The target is a bacterial DUF3575 domain-containing protein.

Target sequence: MKAQFYISLLLVFFTSHALLAQSESTSPRKNHIELNLIWPFVPNIYQVKYNRTLFTSSNGMQGELIISANFRPLSFDEQEGDKSMRAIAVGYRHFWWKGFNTELSIYPEFITIQNNVVDGQNYEGFVLIPEFYAGYKGYFGKSRLFYNIQLGIGQVAYRSNLWPKTEEDQLFFNGNLTVGVSF

Starting binder: GLSEKEKEEIHEEYKEFFEILEEIKKELPEEEREIFEKIIEMVYRTIKEHKEEKKELTKEGEAKYGELLSGGALHSRILIKFFKYLATLL

Predicted structure:
Amino acid sequence: MKAQFYISLLLVFFTSHALLAQSESTSPRKNHIELNLIWPFVPNIYQVKYNRTLFTSSNGMQGELIISANFRPLSFDEQEGDKSMRAIAVGYRHFWWKGFNTELSIYPEFITIQNNVVDGQNYEGFVLIPEFYAGYKGYFGKSRLFYNIQLGIGQVAYRSNLWPKTEEDQLFFNGNLTVGVSF
Amino acid sequence: GLSEKEKEEIHEEYKEFFEILEEIKKELPEEEREIFEKIIEMVYRTIKEHKEEKKELTKEGEAKYGELLSGGALHSRILIKFFKYLATLL
């Protein structure tokens, strides 16, 4: 069963419903779906996020709940071997003013390693990765389409199973560009 | 810009990703669809530039390229390419 197929179905489903919900609404748009444009080709991770605006403060700050689905098809990783991964993550994004935002997300990743580069063995495991981002979200013209540019850090906080790697887990930096639609 | 042959090669390499983008495009109203087409073009151009940079760095040494591909340095290099094209859409 392909996780990419499920991600595709979810995107089509939510996009279609966003368009139907648009037809008569005068309310602020509180639902957002976004697609990662960088990680599919570096490092072969597909990510879709559904975000829900939880509140808008009188001073204009907003908070969003984030639910993320991530998938890495089996592909070579120089530190670990042939690696696949899937995750459902939860996070929170806070808009401080205009499009500037910070995001904290926790990624529980279910990982499979084949032909480990250190010992040639196969492994399966669960890792928990908190990630923190700062970014800027903007809309294209007057449309419901938006982008979000993010820079952030993360670190593996827990592993259920230890397998050899060429380097130990370290703080890592991530960059991201997403595009999405509000509805 | 990009030739149709170059787009076809990139499309084939990342077939499922571009199919997702095309399905999203089909669901959008005309105005948003036109914007999204430019976003897809941006993705093609960014991937092309990244692949060209990879080839140049490989000529200088694979160990050097491997260091650039590990960690967040790769994302930063890709983001700069995206930002260049994104600015033309804003």
């Amino acid at each position: 069963m392909k996780a990419q197929f499920y991600i595709s179905l979810l995107l089509v489903f939510f996009t279609s419903h966003a368009l139907l919900a648009q037809s008569e609404s005068t309310s602020p748009r509180k639902n957002h779906i976004e697609l990662n444009l960088i990680w599919p080709f570096v490092p072969n991770i597909y990510q879709v996020k559904y975000n829900r605006t939880l509140f808008t403060s009188s001073n204009g700050m907003q908070g969003e709940l984030i639910i993320s689905a991530n998938f890495r098809p089996l592909s070579f990783d120089e530190q670990e071997g042939d690696k696949s991964m899937r995750a459902i993550a939860v996070g929170y994004r806070h808009f401080w003013w205009k499009g500037f935002n910070t995001e904290l997300s926790i990624y529980p990743e279910f990982i499979t390693i084949q032909n480990n580069v250190v010992d040639g063995q196969n492994y399966e495991g669960f890792v928990l990765i908190p990630e923190f981002y700062a970014g800027y979200k903007g809309y294209f013209g007057k449309s419901r389409l938006f982008y979000n540019i993010q820079l952030g850090i993360g670190q593996v906080a827990y592993r259920s199973n230890l397998w050899p790697k060429t380097e130990e887990d370290q703080l890592f930096f991530n960059g991201n560009l997403t595009v999405g639609v509000s509805f | 810009g990009l030739s149709e042959k170059e787009k076809e090669e990139i499309h084939e390499e990342y077939k499922e990703f571009f199919e997702i983008l095309e399905e999203i495009k089909k669901e959008l109203p005309e105005e948003e669809r036109e914007i999204f087409e430019k976003i897809i073009e941006m993705v093609y151009r960014t991937i092309k530039e990244h692949k060209e940079e990879k080839k140049e760095l490989t000529k200088e040494g694979e160990a050097k390229y491997g260091e650039l591909l590990s960690g967040g340095a790769l994302h930063s290099r890709i983001l700069i390419k995206f930002f260049k094209y994104l600015a033309t859409l804003l």

Nothing here is measured in the lab: all structures and all changes in binding are computed predictions.

What happens when the starting binder takes the loop swaps A63L and L69H, plus A73G and S76V in helix 4?

The modelled interface improves, and this variant becomes the parent, the design on which further swaps are made. None of the old residues holds a steady contact. Now H69 grazes target Q79 and V76 grazes target L151, while L63 and G73 remain unengaged. Such light touches do not clearly explain the gain.

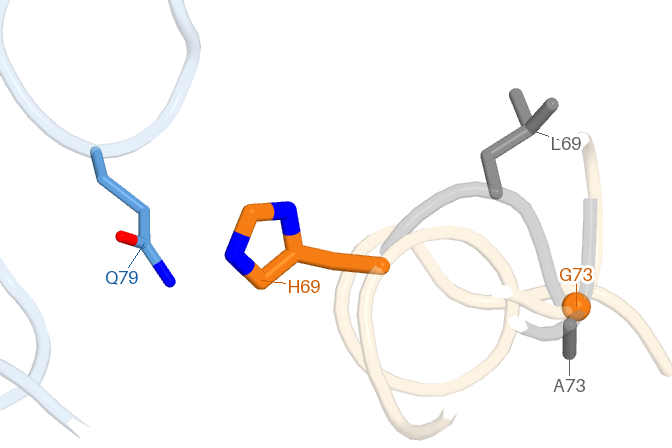
L69H and A73G are shown with target Q79, old binder overlaid on the new pose, with old side chains gray, new ones orange and target residues blue. These views use one predicted model apiece and draw its polar contacts as dashes; some don't hold up in repeat predictions, and the text doesn't count them.

How does the binder respond to I35H in helix 3 together with Y65H in a loop?

Predicted affinity decreases sharply, so the parent stays. Binder I35 rests against target F140 and L145, whereas Y65 has no regular partner. The variant cannot be placed reliably on the target. A polar histidine plausibly suits that greasy patch poorly, though Y65H may contribute.

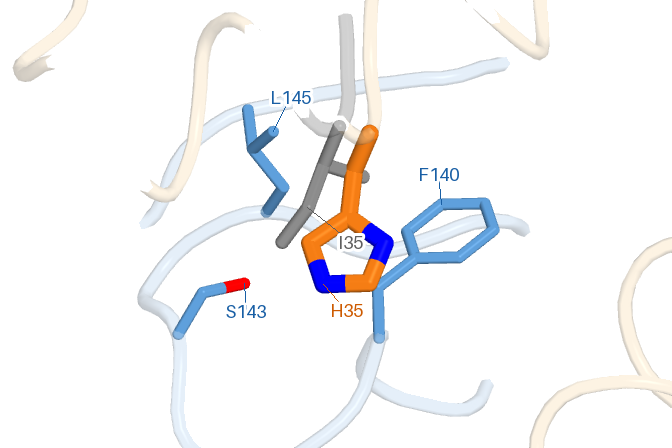
I35H is overlaid on the parent's pose beside target F140, S143 and L145.

What follows from pairing F17W in helix 2 with E32I in helix 3?

The pair is computed to be highly unfavorable and is dropped. In the parent, F17 nestles among target L35, L37, P40, F41 and Y46, while E32 lies along target S143, R144 and L145 and hydrogen-bonds to the R144 backbone. No dependable pose emerges for the variant. Tryptophan may be too bulky, and an isoleucine side chain cannot hydrogen-bond, so either swap could be responsible.

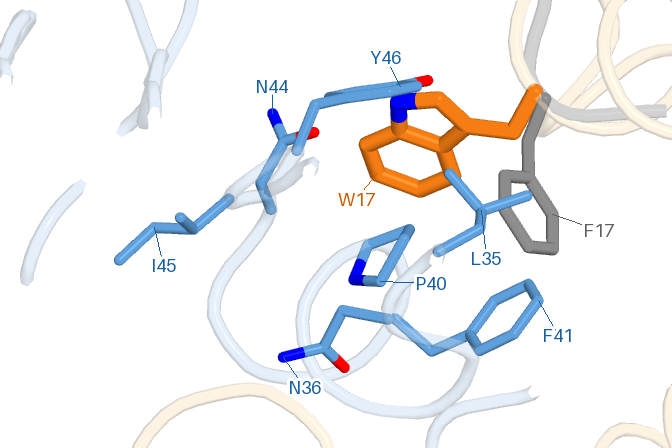
F17W is set on the parent's pose among target residues including L35, P40, F41 and Y46.

How do E16P in helix 2 and L68I in a loop compare with the parent?

They outperform it in silico, and both are carried forward. Binder position 16 only brushes target Y46 before and after, and position 68 has no steady partner in either form. The contacts leave the gain unexplained, although proline might help by restricting the local backbone.

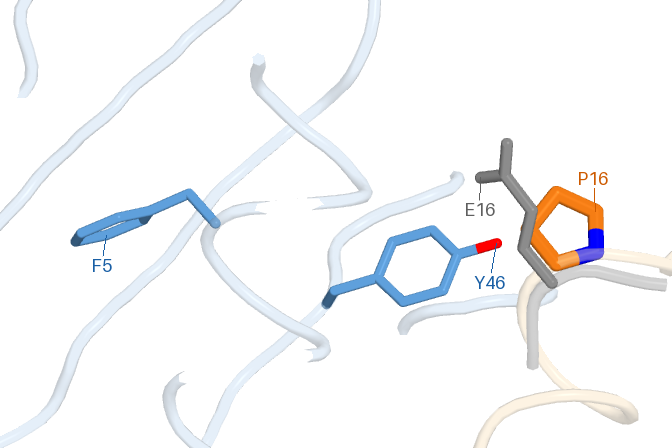
E16P appears with target F5 and Y46.

What is the effect of F18G in helix 2 combined with F83V in helix 4?

The modelled interface deteriorates badly, and neither swap is kept. Binder F83 lies against target I149, but in the variant's shifted pose V83 meets target V12, and binder V76 meets target F5. Binder L86 loses target I149, and L90 loses target F140 and Y147. Position 18 has no stable contact either way. Glycine may loosen its helix, and valine may be too short to replace the ring at 83.

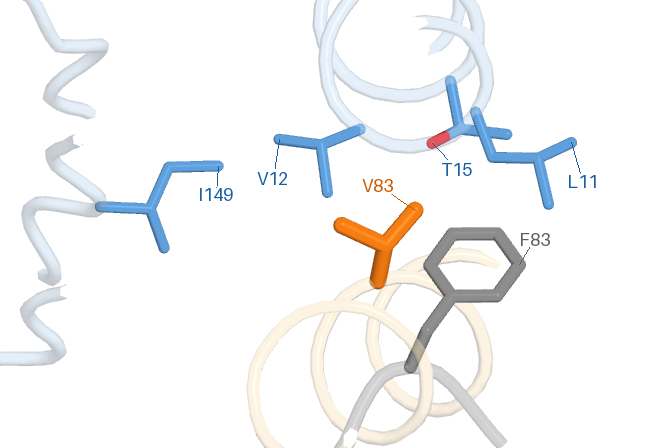
F83V is shown with target L11, V12, T15 and I149, old binder overlaid on the new pose.

Suppose the helical swaps L21I, E32L and L79K arrive with the loop swap G72R: what then?

This variant underperforms by a wide margin in silico and is set aside. The parent's L79 sits among target I38, I149, L151 and L177, and its E32 hydrogen-bonds to the target R144 backbone. Binder L21 only skims target L35 and L37, as G72 does target F173. With no reliable new pose, a lysine charge in hydrophobic surroundings is a likely culprit, but an unproven one.

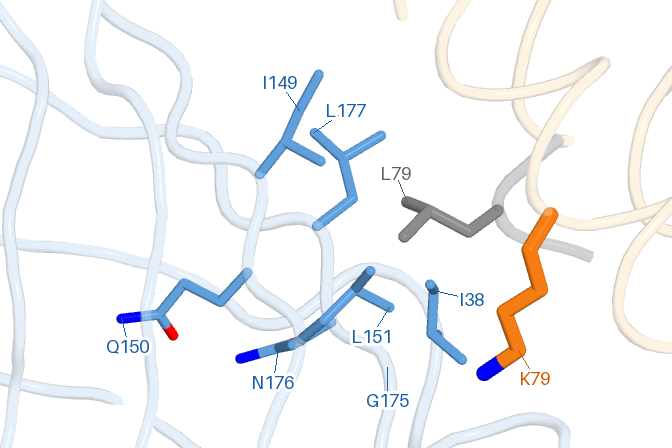
L79K is overlaid on the parent's pose near target I38, I149, L151 and L177.

What about I24V in helix 2 with L79F in helix 4?

Predicted affinity increases, making this the new parent. Binder F79 keeps leucine's contacts with target I38, I149 and L151, trading L177 for G175 and N176, while V24 gives up a faint touch on target L35. Elsewhere, binder Y65, H69 and I78 gain target E78, F172 and F41 respectively, and binder H75 and I78 lose target I38. The ring may fill the hydrophobic site more fully, though its effect is not separated from that of I24V.

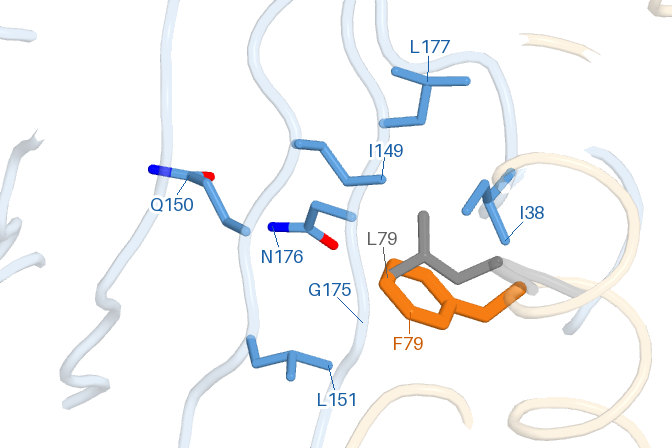
L79F is shown among target I38, I149, L151, G175, N176 and L177.

Where do F36Q in helix 3 and L89V in helix 4 leave the design?

Together they are computed to be strongly unfavorable, and the parent stands. Binder F36 lightly touches target L145 and V179, and L89 leans on target F140. The variant's placement is uncertain. Glutamine might disturb the binder's own packing, or the shorter valine might fall short of target F140.

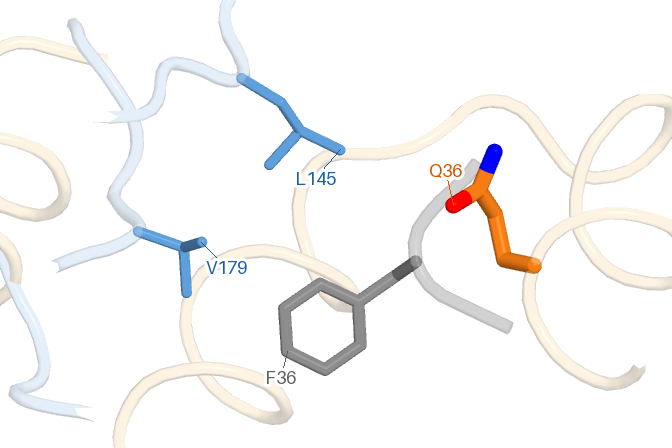
F36Q is laid onto the parent's pose with target L145 and V179.

How does a variant fare with P16G, V43A and F83L in the helices and L28D in a loop?

It underperforms severely in silico and is discarded. In the parent, L28, V43 and F83 press on target L145, F41 and I149 respectively, and P16 grazes target Y46. No trustworthy pose shows what replaces these contacts. Putting a charge beside a target leucine while trimming other hydrophobic side chains could weaken several patches at once.

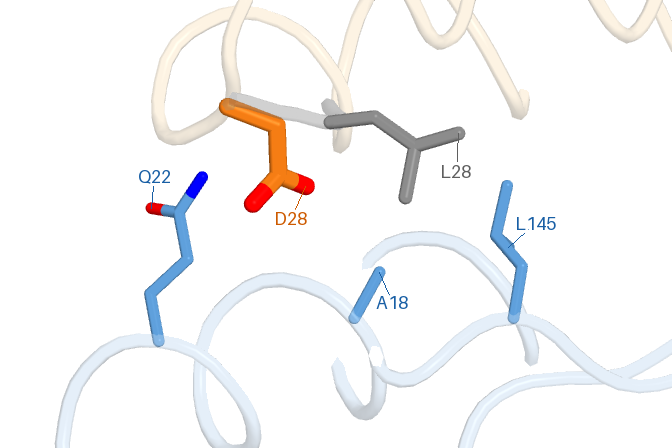
L28D is overlaid on the parent's pose with target A18, Q22 and L145.

What comes of F36Y in helix 3 alongside L90P at the binder's C terminus?

Predicted affinity decreases steeply, leaving the parent unchanged. Binder L90 covers target F140 and Y147, while F36 just reaches target L145 and V179. The variant finds no convincing pose. Proline may forfeit the terminal packing, and tyrosine's hydroxyl, like glutamine earlier, may bring unwelcome polarity to position 36.

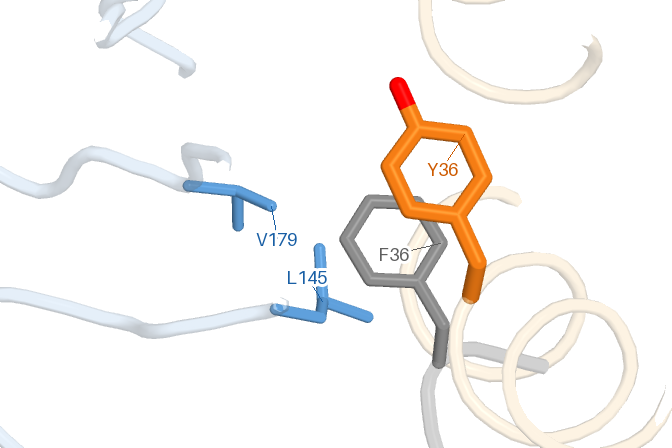
F36Y appears beside target L145 and V179.

How does the design change with E27L in helix 2 and I35V in helix 3?

The modelled interface deteriorates, so the swaps are not retained. Binder L27 keeps target T15 and adds I33 and V181, and V35 still meets target F140 and L145. The pose moves, however. Binder P16, L21 and L28 gain packing on target Y46, L35 and R144 respectively, but binder F18 and V43 leave target F41, and E32 leaves target L145. The added contacts apparently do not repay those losses.

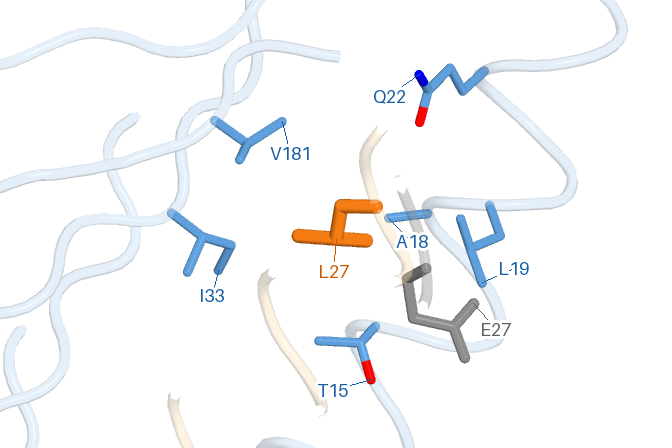
E27L is shown with target residues including T15, I33 and V181, old binder overlaid on the new pose.

What results when P16S in helix 2 joins the loop swaps L28Q, I68T and H69Q?

The combination is computed to be very unfavorable, and the parent is kept. In the parent, H69 now hydrogen-bonds to target E109 and E131 and lies against I129 and F172. In the displaced variant, Q69 holds none of these. Binder Q28 merely brushes target L145, and S16 and T68 lose light touches on target Y46 and on F172 and F173, respectively. Binder I20 also parts from target Y46, and F82 from target F41. Losing the histidine's network plausibly matters, as may the polarity at 28.

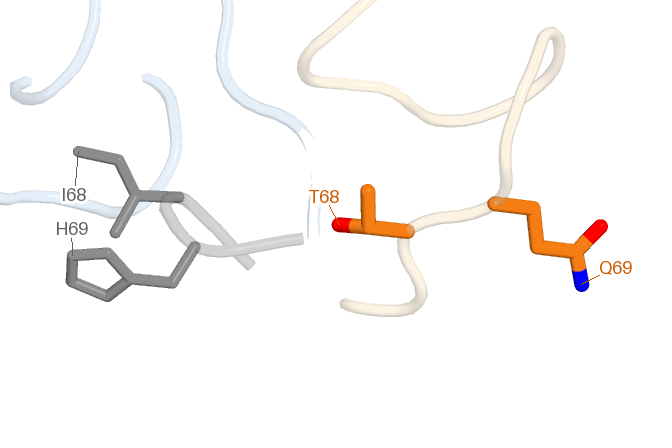
H69Q and I68T are shown with the old binder overlaid on the new pose and no target residue near enough to draw.

And if V43L in helix 3 is combined with S70Y in a loop?

The modelled interface deteriorates markedly, and both swaps are dropped. Binder position 43 moves from target F41 to L37, and position 70 exchanges glancing contacts with target F172, F173 and N174 for packing on Q79. Binder F79 gains target L177 but loses I38, while binder L28 and H69 lose target L145 and F172 respectively. The larger side chains may pry other contacts apart.

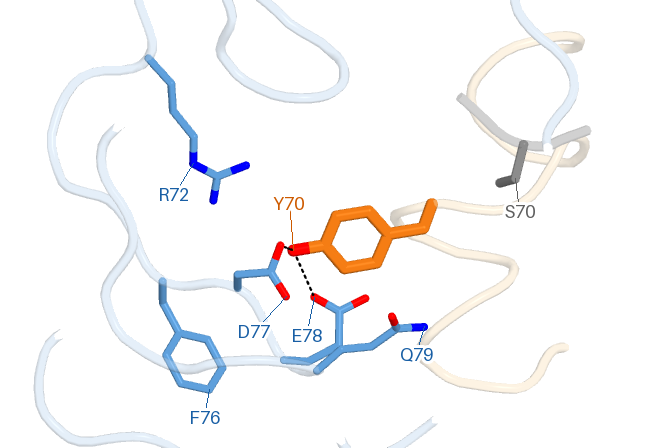
S70Y is shown near target F76, E78 and Q79, old binder overlaid on the new pose.

What do L21I in helix 2 and L28W in the following loop do together?

Predicted affinity decreases greatly, so the parent remains. Where binder L21 skims target L35 and L37, I21 settles on target L35 and V181, but W28 loses target L145 and finds no steady substitute. As the pose shifts, binder Y14 gains packing and a backbone hydrogen bond at target L37, F17 trades target L37 and F41 for V48, and F18 loses target F41. Tryptophan may be too large for the site that leucine occupies.

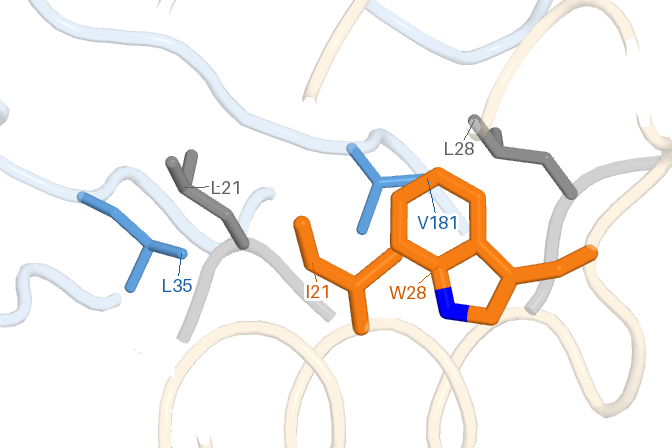
L21I and L28W are shown with target L35 and V181, old binder overlaid on the new pose.

How does the binder do with Y14M in a loop and F18M in helix 2?

It underperforms in silico, and the swaps are not adopted. Both original rings lie against target F41. Binder M14 preserves that contact and adds target P40, but M18 has no steady partner, and binder F82 also loses target F41. Flexible methionines may enclose this target ring less well than aromatic side chains do.

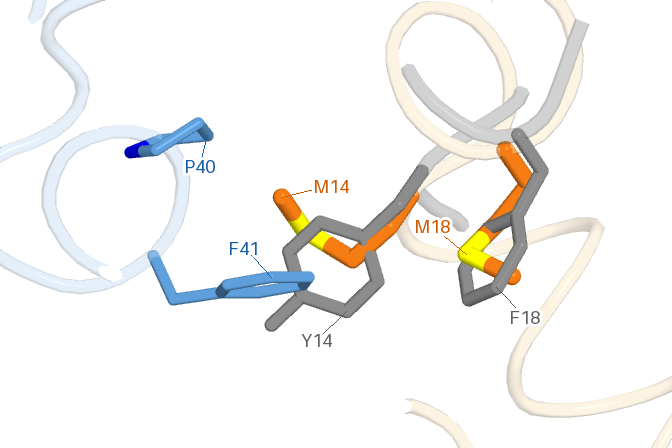
Y14M and F18M appear with target P40 and F41.

The best design overall carries E16P, I24V, A63L, L68I, L69H, A73G, S76V and L79F. It far outperforms the start in silico, and its interface is predicted with confidence.

Final binder: GLSEKEKEEIHEEYKPFFEILEEVKKELPEEEREIFEKIIEMVYRTIKEHKEEKKELTKEGELKYGEIHSGGGLHVRIFIKFFKYLATLL

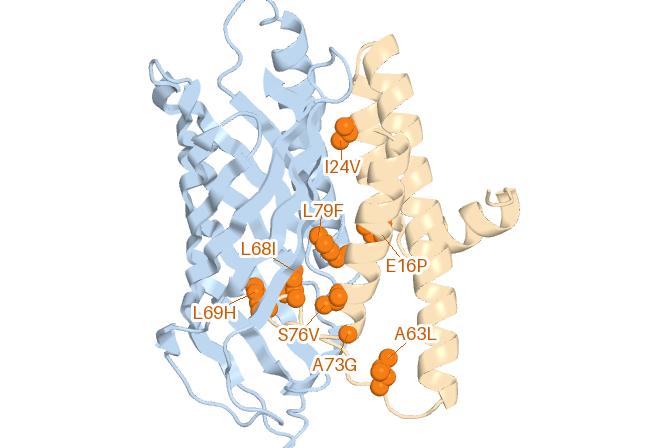
The whole final complex shows the target in pale blue, the binder in pale orange and side chains that differ from the start as orange spheres.

For this target, the predictions favor a broad hydrophobic face with closely fitted side chains. Aromatics at binder 14, 17, 18 and 82, helped by V43, I47 and I78, surround target F41. Aliphatic binder residues L28, I35, I39, L86, L89 and L90 cover the patch formed by target F140, L145 and Y147. Phenylalanines at binder 79 and 83 suit the area around target I149. Polar groups are favored where they have partners: binder H69 with target E109 and E131, binder E32 with the target R144 backbone, and binder H75 with the backbone of target V42 and G175.

The predictions disfavor charged or polar replacements at binder 28, 35, 36 and 79, smaller side chains at 18 and 83, hydrophobic replacements for E32, and extra bulk at 17, 28, 43 and 70. Because every variant combines swaps, these preferences are inferences about individual positions.